Student: The target is a DUF424 domain-containing protein from the TACK group.

Target sequence: MMMVEVEVYVKVHHHGKDIVVAVCDEDLLGKTFTDGPLKIEVSERFYGGEKVKVEEAMRIAKRATIANFLGKNSVKYAIKSKIIHKDAVIEVASIPHAQMIKII

Starting minibinder: DDDEMMAYGEIMLRFIKPDITILKTEVERLSSDRWKVTIYYRINSEPKSIIYKGELILRLDGDGLYRIGYSASRYN

Backbone model:
Amino acid sequence: MMMVEVEVYVKVHHHGKDIVVAVCDEDLLGKTFTDGPLKIEVSERFYGGEKVKVEEAMRIAKRATIANFLGKNSVKYAIKSKIIHKDAVIEVASIPHAQMIKII
Amino acid sequence: DDDEMMAYGEIMLRFIKPDITILKTEVERLSSDRWKVTIYYRINSEPKSIIYKGELILRLDGDGLYRIGYSASRYN
């Protein structure tokens, strides 16, 4: 039996010269999480792209000028793919979150 | 430059807090590769009298800018 494959949502936004890639764990889409003054909305408008195997999402994210990863799986694989440094992960309402902006 | 770091901090904050009105942004260089960006903002779904302070720590490593710290507290 093959192992269970991890899937995530990935959405690509083009804004001028920027390629913005938003990746989130599949079980987070459409939810809102709150931790005191911290609030995170996992909106379908921003994250609600295609559900793909996590490896495909990372290939897409490597082309981004701005990358945003939300959730345990999305962040774990962003680190494995060397898109995100481990020390650049925070938790918002106990959900891992990481961001990167490419500066020319 | 400081203006670019302020703008990047605001972009990064909006991924956490998309529905806000930014009132003021300040930047302090902490080291050769680290900045603290302080953003004062209102949450649009809350009373306008409530102001929050968000602090982001940004680190430049090669051509990538990463957010390595974040805290938020009520300012007033």

Tutor: All structures and binding outcomes here are computed, not measured.

Student: The first candidate has binder swaps I16→T, Y52→I and R67→Y. I16 grazes the target, Y52 rests on target P37, and R67 packs against target I90 and hydrogen-bonds to H97 and Q99. What happens?

Tutor: It ranks far lower than the start, which remains the baseline. Y67 keeps a hydrogen bond to target H97 but none to Q99. Tyrosine probably cannot replace arginine's several donors, though the other swaps may contribute.

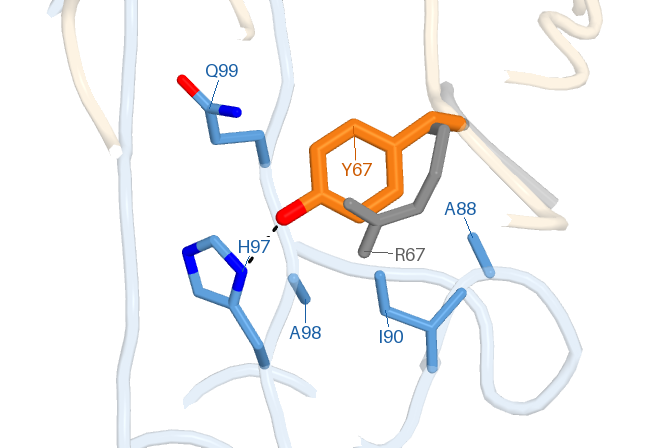
R67→Y near target H97 and Q99, with the old side chain gray, the new orange and target residues blue. Only one of the repeated predictions is pictured each time, with dashes for its possible hydrogen bonds; the text follows the consensus of the predictions, so the two can differ.

Student: What about Y52→M with Y66→N? Y52 meets target P37, and Y66, on strand 4, lies against target I84, H85, A88 and M100.

Tutor: Predicted affinity falls. M52 only brushes target P37, and N66 retains just target A88, suggesting that lost aromatic packing matters.

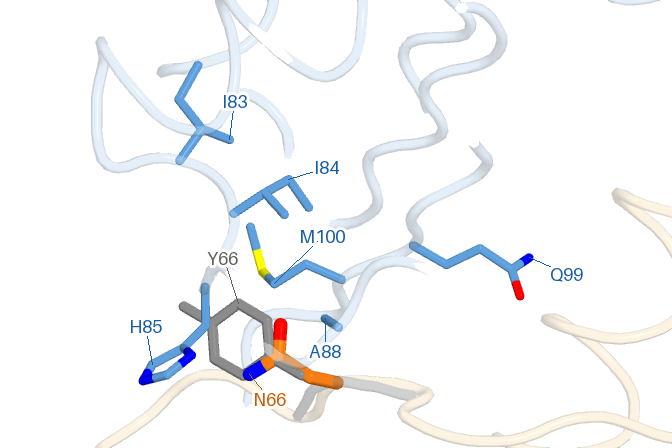
Y66→N beside target I84, H85, A88 and M100.

Student: And L65→I with R67→Y? L65 pairs backbones with target I101 and touches I103, while R67 bonds to target H97 and Q99.

Tutor: Computed binding goes down sharply. The binder cannot be placed reliably, so contacts offer no explanation.

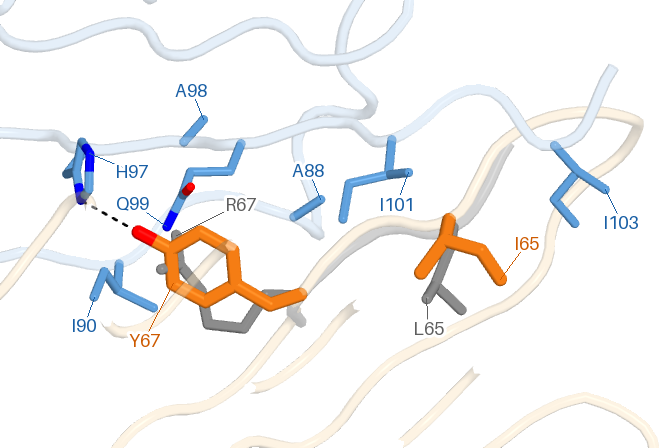
R67→Y and L65→I with target H97, Q99, I101 and I103.

Student: Loop residue D63 pairs backbones with target I103, and Y66 covers the patch around target I84. How do D63→M and Y66→K fare?

Tutor: They are predicted to be strongly deleterious. M63 loses the pairing and meets target I83 and I84, while K66 keeps only target A88. Both losses may count.

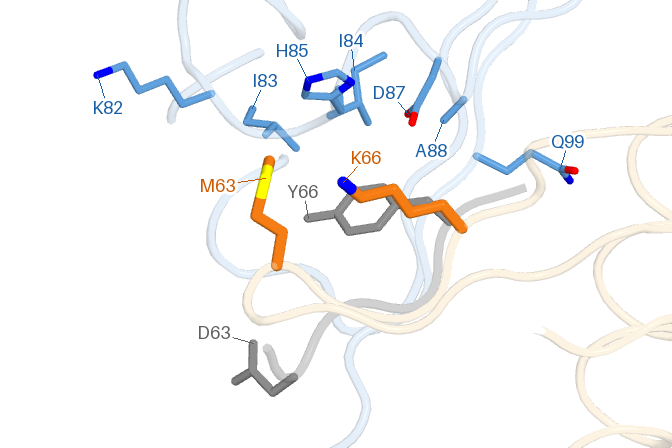
Y66→K and D63→M near target I83, I84 and A88.

Student: Next are L60→K and L65→V. L60 skims target I103, which L65 packs against.

Tutor: This candidate is inferior by the score. Both new residues pack against target I103, and V65 keeps its backbone bond, so the contacts leave the drop unexplained.

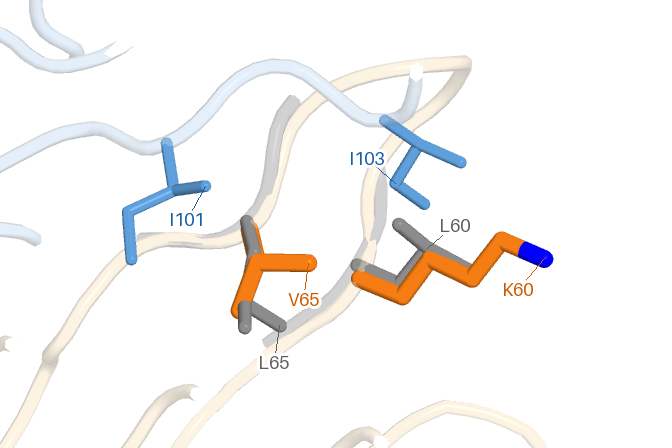
L65→V and L60→K beside target I101 and I103.

Student: What of Y8→L, Y66→T and I68→M? Helix residue Y8 lies on target I101 and I103, while Y66 and I68 share target A88.

Tutor: Predicted affinity falls steeply. No dependable arrangement emerges, and no single swap can be blamed.

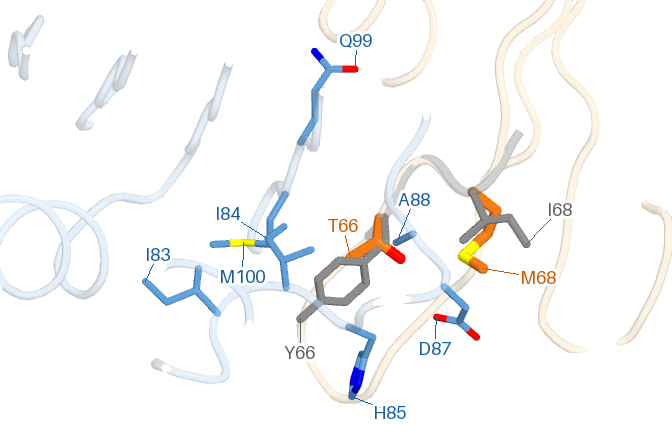
Y66→T and I68→M with target I84, H85 and A88.

Student: And D63→L with A72→S? D63 bonds to target I103's backbone, and A72 grazes target P37 and L38.

Tutor: The pair ranks much lower. L63 loses that bond and merely brushes target K82, M100 and K102; S72 skims target P37. Aspartate may help shape the binder's loop for pairing.

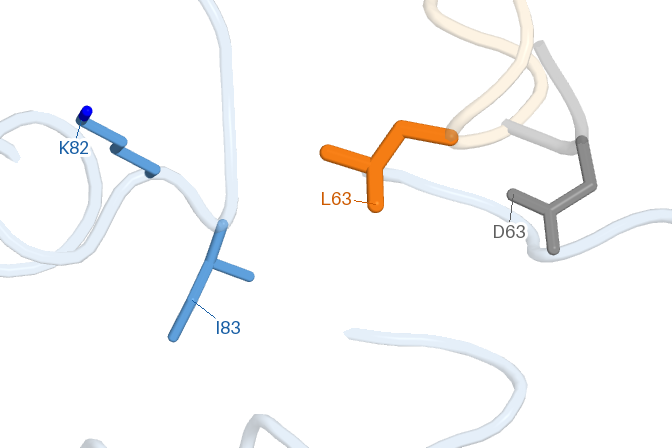
D63→L near target K82 and I83, with the old binder laid onto the new pose.

Student: K17 hydrogen-bonds to target P37's backbone, and L65 meets target I101 and I103. What do K17→A and L65→E do?

Tutor: Computed binding goes down. A17 has no lasting contact, while E65 keeps leucine's partners. The lost bond, or a charge beside hydrophobic residues, could be responsible.

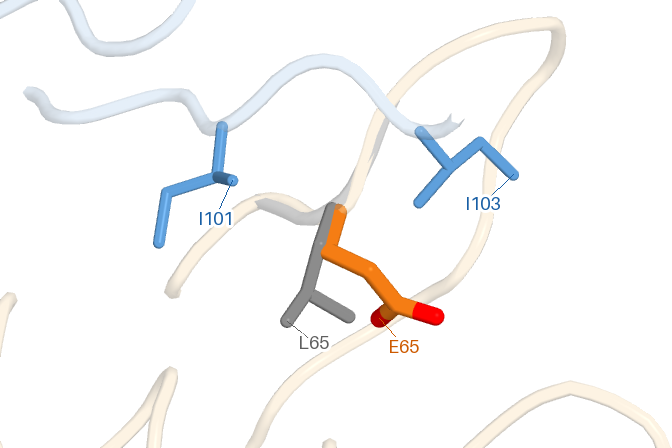
L65→E beside target I101 and I103.

Student: How about M12→W and I16→W in the helix? M12 sits against target Q99 and I101; I16 lightly touches target K39, I40 and H97.

Tutor: That is far inferior by the score. W12 meets target H97 and Q99, and W16 reaches target I40, L70 and H97, but binder R67 loses its bond to target Q99. The bulky rings probably displace the binder.

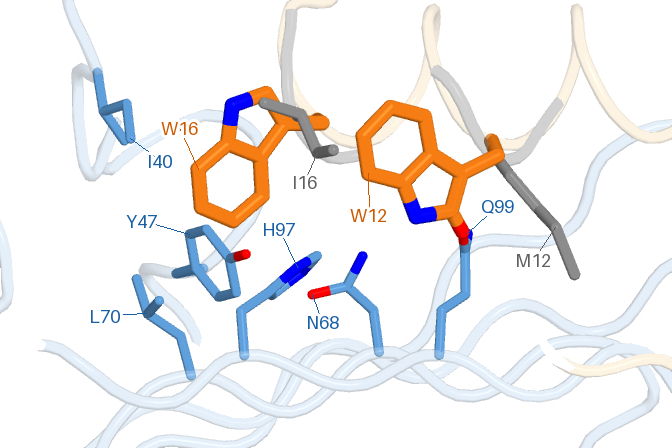
I16→W and M12→W near target I40, H97 and Q99, with the old binder laid onto the new pose.

Student: Next come M5→K, D63→E and G69→I. M5 and G69 graze target I103 and I90 respectively, and D63 pairs with target I103.

Tutor: Predicted affinity falls. E63 keeps the pairing, but K5 and I69 make no steady contact. Binder R67 loses its bond to target Q99 and binder I68 leaves target A88, perhaps because strand 4 shifts.

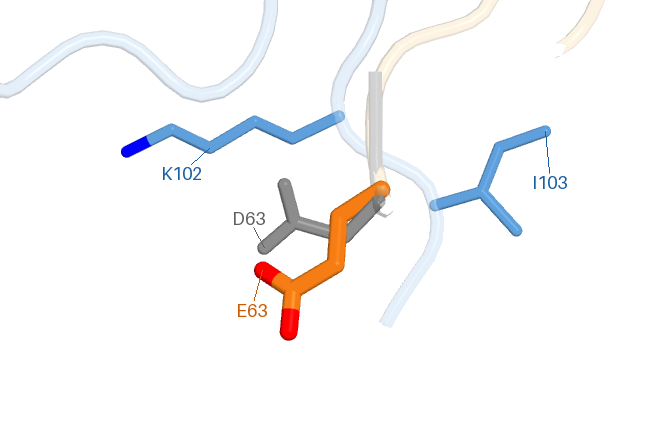
D63→E beside target K102 and I103.

Student: And Y8→K with F15→G? Y8 covers target I101 and I103, and F15 nestles among target V20, F46, I66 and N68.

Tutor: The combination is predicted to be neutral. K8 keeps tyrosine's partners, while G15 makes only glancing contacts. Binder I11 now packs against target I66, which may offset the missing ring. The baseline stays.

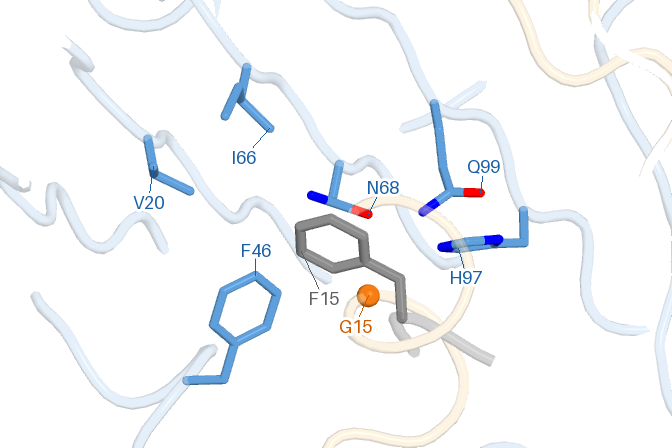
F15→G among target V20, F46, I66 and N68.

Student: What about M5→D, I11→V and L65→N? M5 skims target I103, I11 skims target I101, and L65 contacts both.

Tutor: This ranks far lower, with no trustworthy pose to interpret. Every candidate replacing L65 has lost ground, though always alongside other swaps.

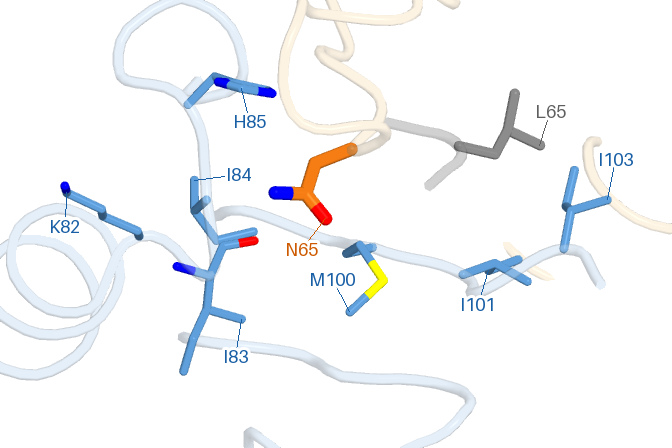
L65→N near target I101 and I103, with the variant laid onto the baseline's pose.

Student: D61, on strand 3, hydrogen-bonds to target H85, and G64 grazes target I101. How do D61→I and G64→T fare?

Tutor: Predicted affinity rises, and this becomes the baseline. I61 packs against target H85 and T64 against target M100, while binder D63 gains a salt bridge to target K102 and contact with I104. Added packing plausibly helps, though neither swap is isolated.

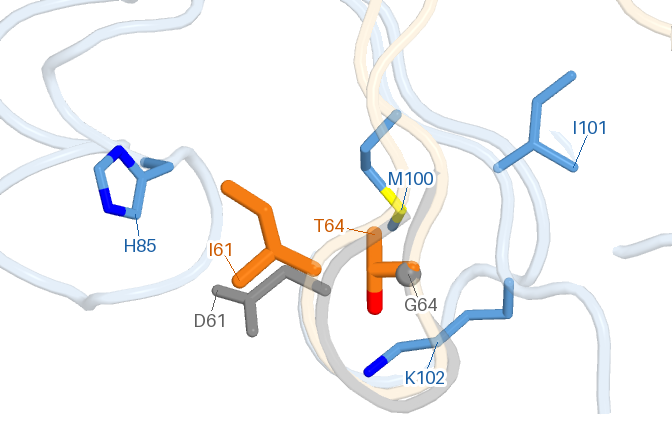
G64→T and D61→I beside target H85 and M100.

Student: Then F15→T, I68→R and A72→F? F15 occupies the site around target F46, I68 touches target A88, and A72 rests on target L38.

Tutor: Computed binding goes down greatly. T15 meets target F46 and N68 and bonds to Q99, F72 stays on target L38, and R68 moves to target D87. Since losing F15's ring can be tolerated, suspicion falls partly on the other swaps.

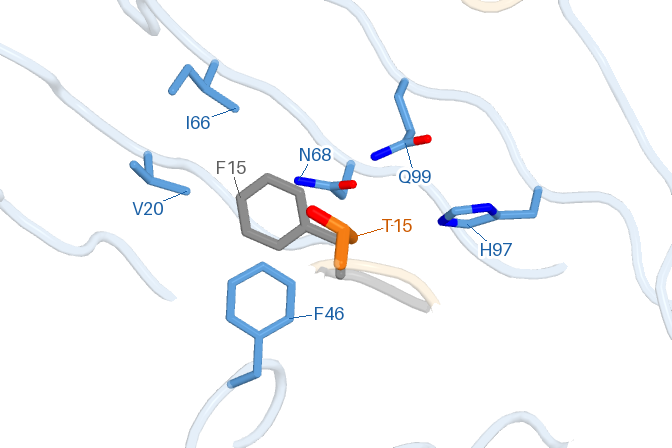
F15→T near target F46, N68 and Q99.

Student: What of Y66→W and R74→Y? Y66 covers its usual patch and bonds to target I83's backbone; R74 has no stable partner on the target.

Tutor: The candidate is superior by the score and carries forward. W66 covers the same patch, and Y74 reaches target P37. Binder I16 now pairs backbones with target E41, which also forms a salt bridge with binder K17. This wider interface may explain the gain.

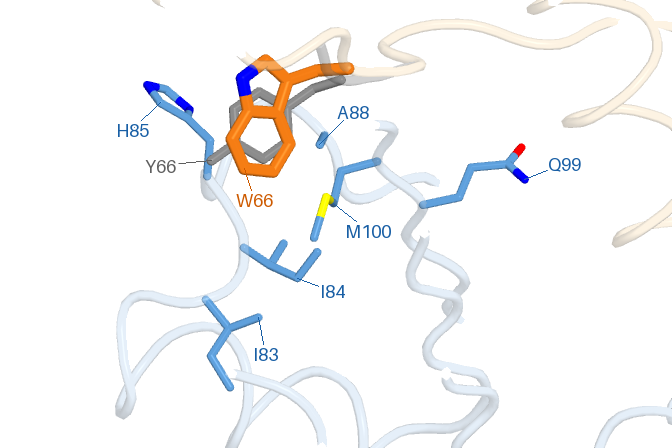
Y66→W against target I84, H85, A88 and M100.

Student: And I61→N with D63→Q? I61 now only brushes target H85, while D63 contacts target I103 and I104.

Tutor: They are predicted to be severely deleterious. N61 loses contact, and Q63 keeps its backbone bond but leaves target I104. The bonds to target E41 also vanish, suggesting a broader shift.

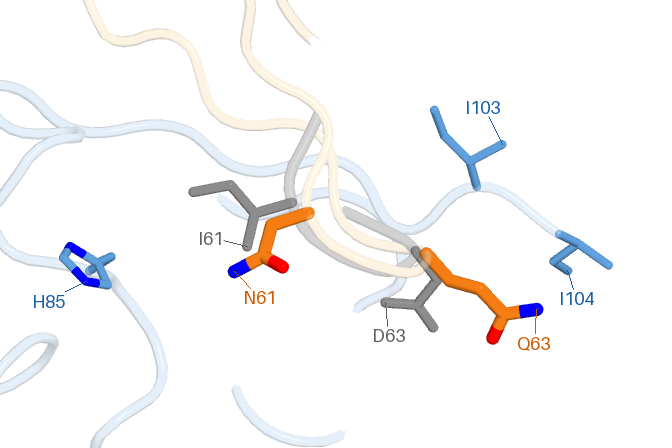
D63→Q and I61→N near target H85, I103 and I104.

Student: Consider F15→G, K17→I and W66→Y. F15 sits by target F46 and I66, K17 bridges to target E41, and W66 covers the target's I84 patch.

Tutor: Computed binding goes up, giving a new baseline. I17 lies against target K39 and E41, Y66 holds the patch, and G15 makes little contact as binder I11 meets target I66. Isoleucine may suit the carbon stems of those charged residues, but its share is unknown.

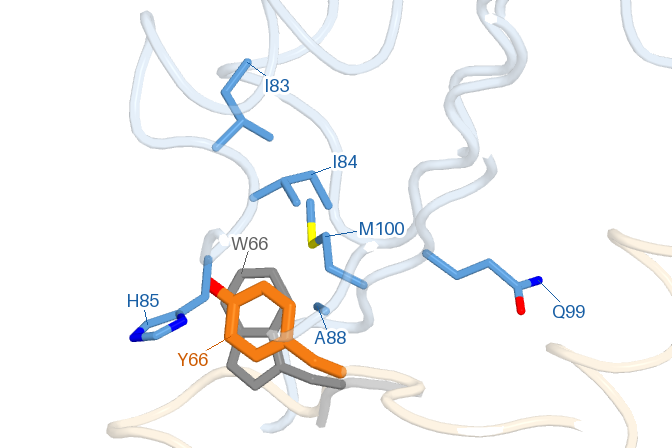
W66→Y against target I84, H85, A88 and M100.

Student: What about Y8→L and S71→T? Y8 rests on target I101 and I103, and S71 skims target L38.

Tutor: The ranking is essentially unchanged, so the baseline stays. L8 keeps only target I101, and T71 still skims target L38. Position 8 apparently needs no ring.

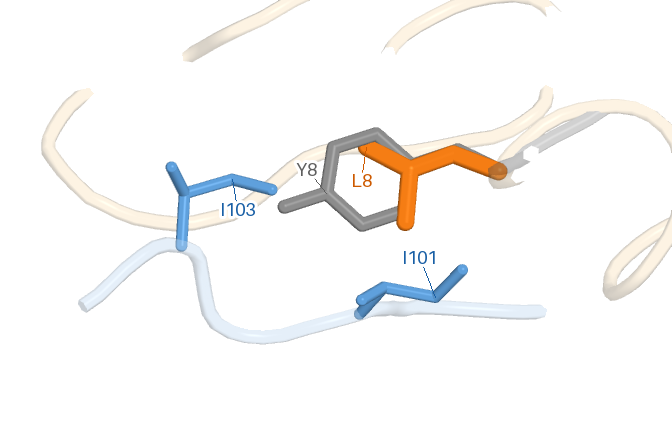
Y8→L beside target I101 and I103.

Student: And M12→F, G15→F and T64→V? M12 spans target Q99 to I101, G15 grazes target F46 and N68, and T64 touches target M100.

Tutor: Predicted affinity holds about level, and the swaps are not kept. F12 and V64 retain the same partners. F15 refills its site, but binder I11 leaves target I66, possibly an even trade.

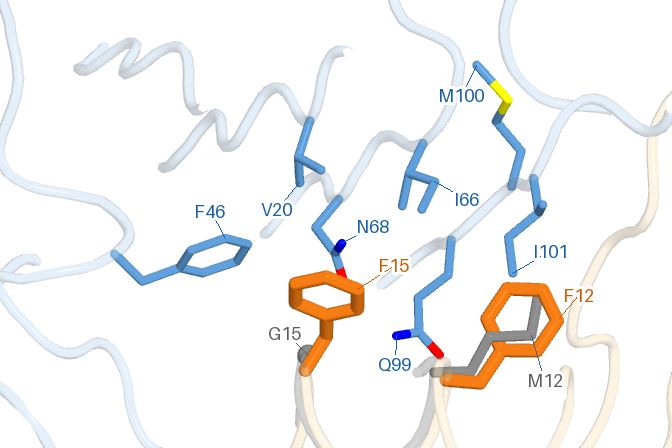
G15→F and M12→F near target F46, I66, Q99 and I101.

Student: Which design ranks highest overall?

Tutor: The one carrying F15→G, K17→I, D61→I, G64→T and R74→Y. It ranks far higher than the start, with a confidently predicted interface.

Final sequence: DDDEMMAYGEIMLRGIIPDITILKTEVERLSSDRWKVTIYYRINSEPKSIIYKGELILRLIGDTLYRIGYSASYYN

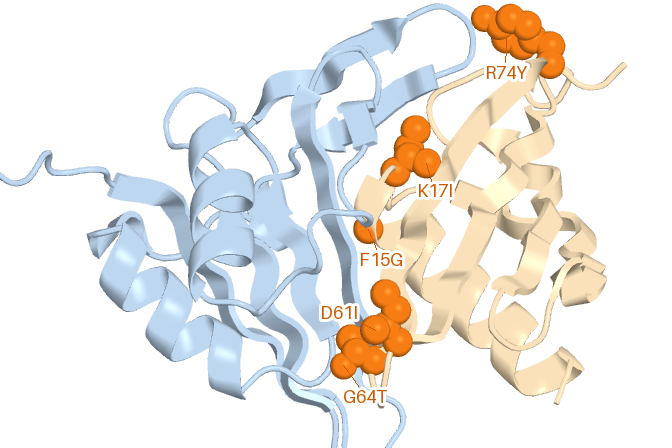
The final complex, with the target pale blue, the binder pale orange and side chains that differ from the start as orange spheres.

Student: So what does this target want from a binder?

Tutor: The predictions favor backbone pairing from binder D63 and L65 to target I103 and I101, an aromatic residue at binder 66 over target I84, H85, A88 and M100, and arginine at binder 67 bonding to target H97 and Q99. Nearby, they favor uncharged packing residues at binder 61 and 64. At the other edge, binder I16, I17 and Y74 extend the interface along target P37 to E41.

The binder's helix is more forgiving: position 8 accepts lysine or leucine, 12 methionine or phenylalanine, and 15 glycine or phenylalanine. The predictions disfavor tryptophans at 12 and 16 together, a nonaromatic residue at 66, and replacing D63, L65 or R67. Because the swaps come in groups, each single-position preference remains an inference.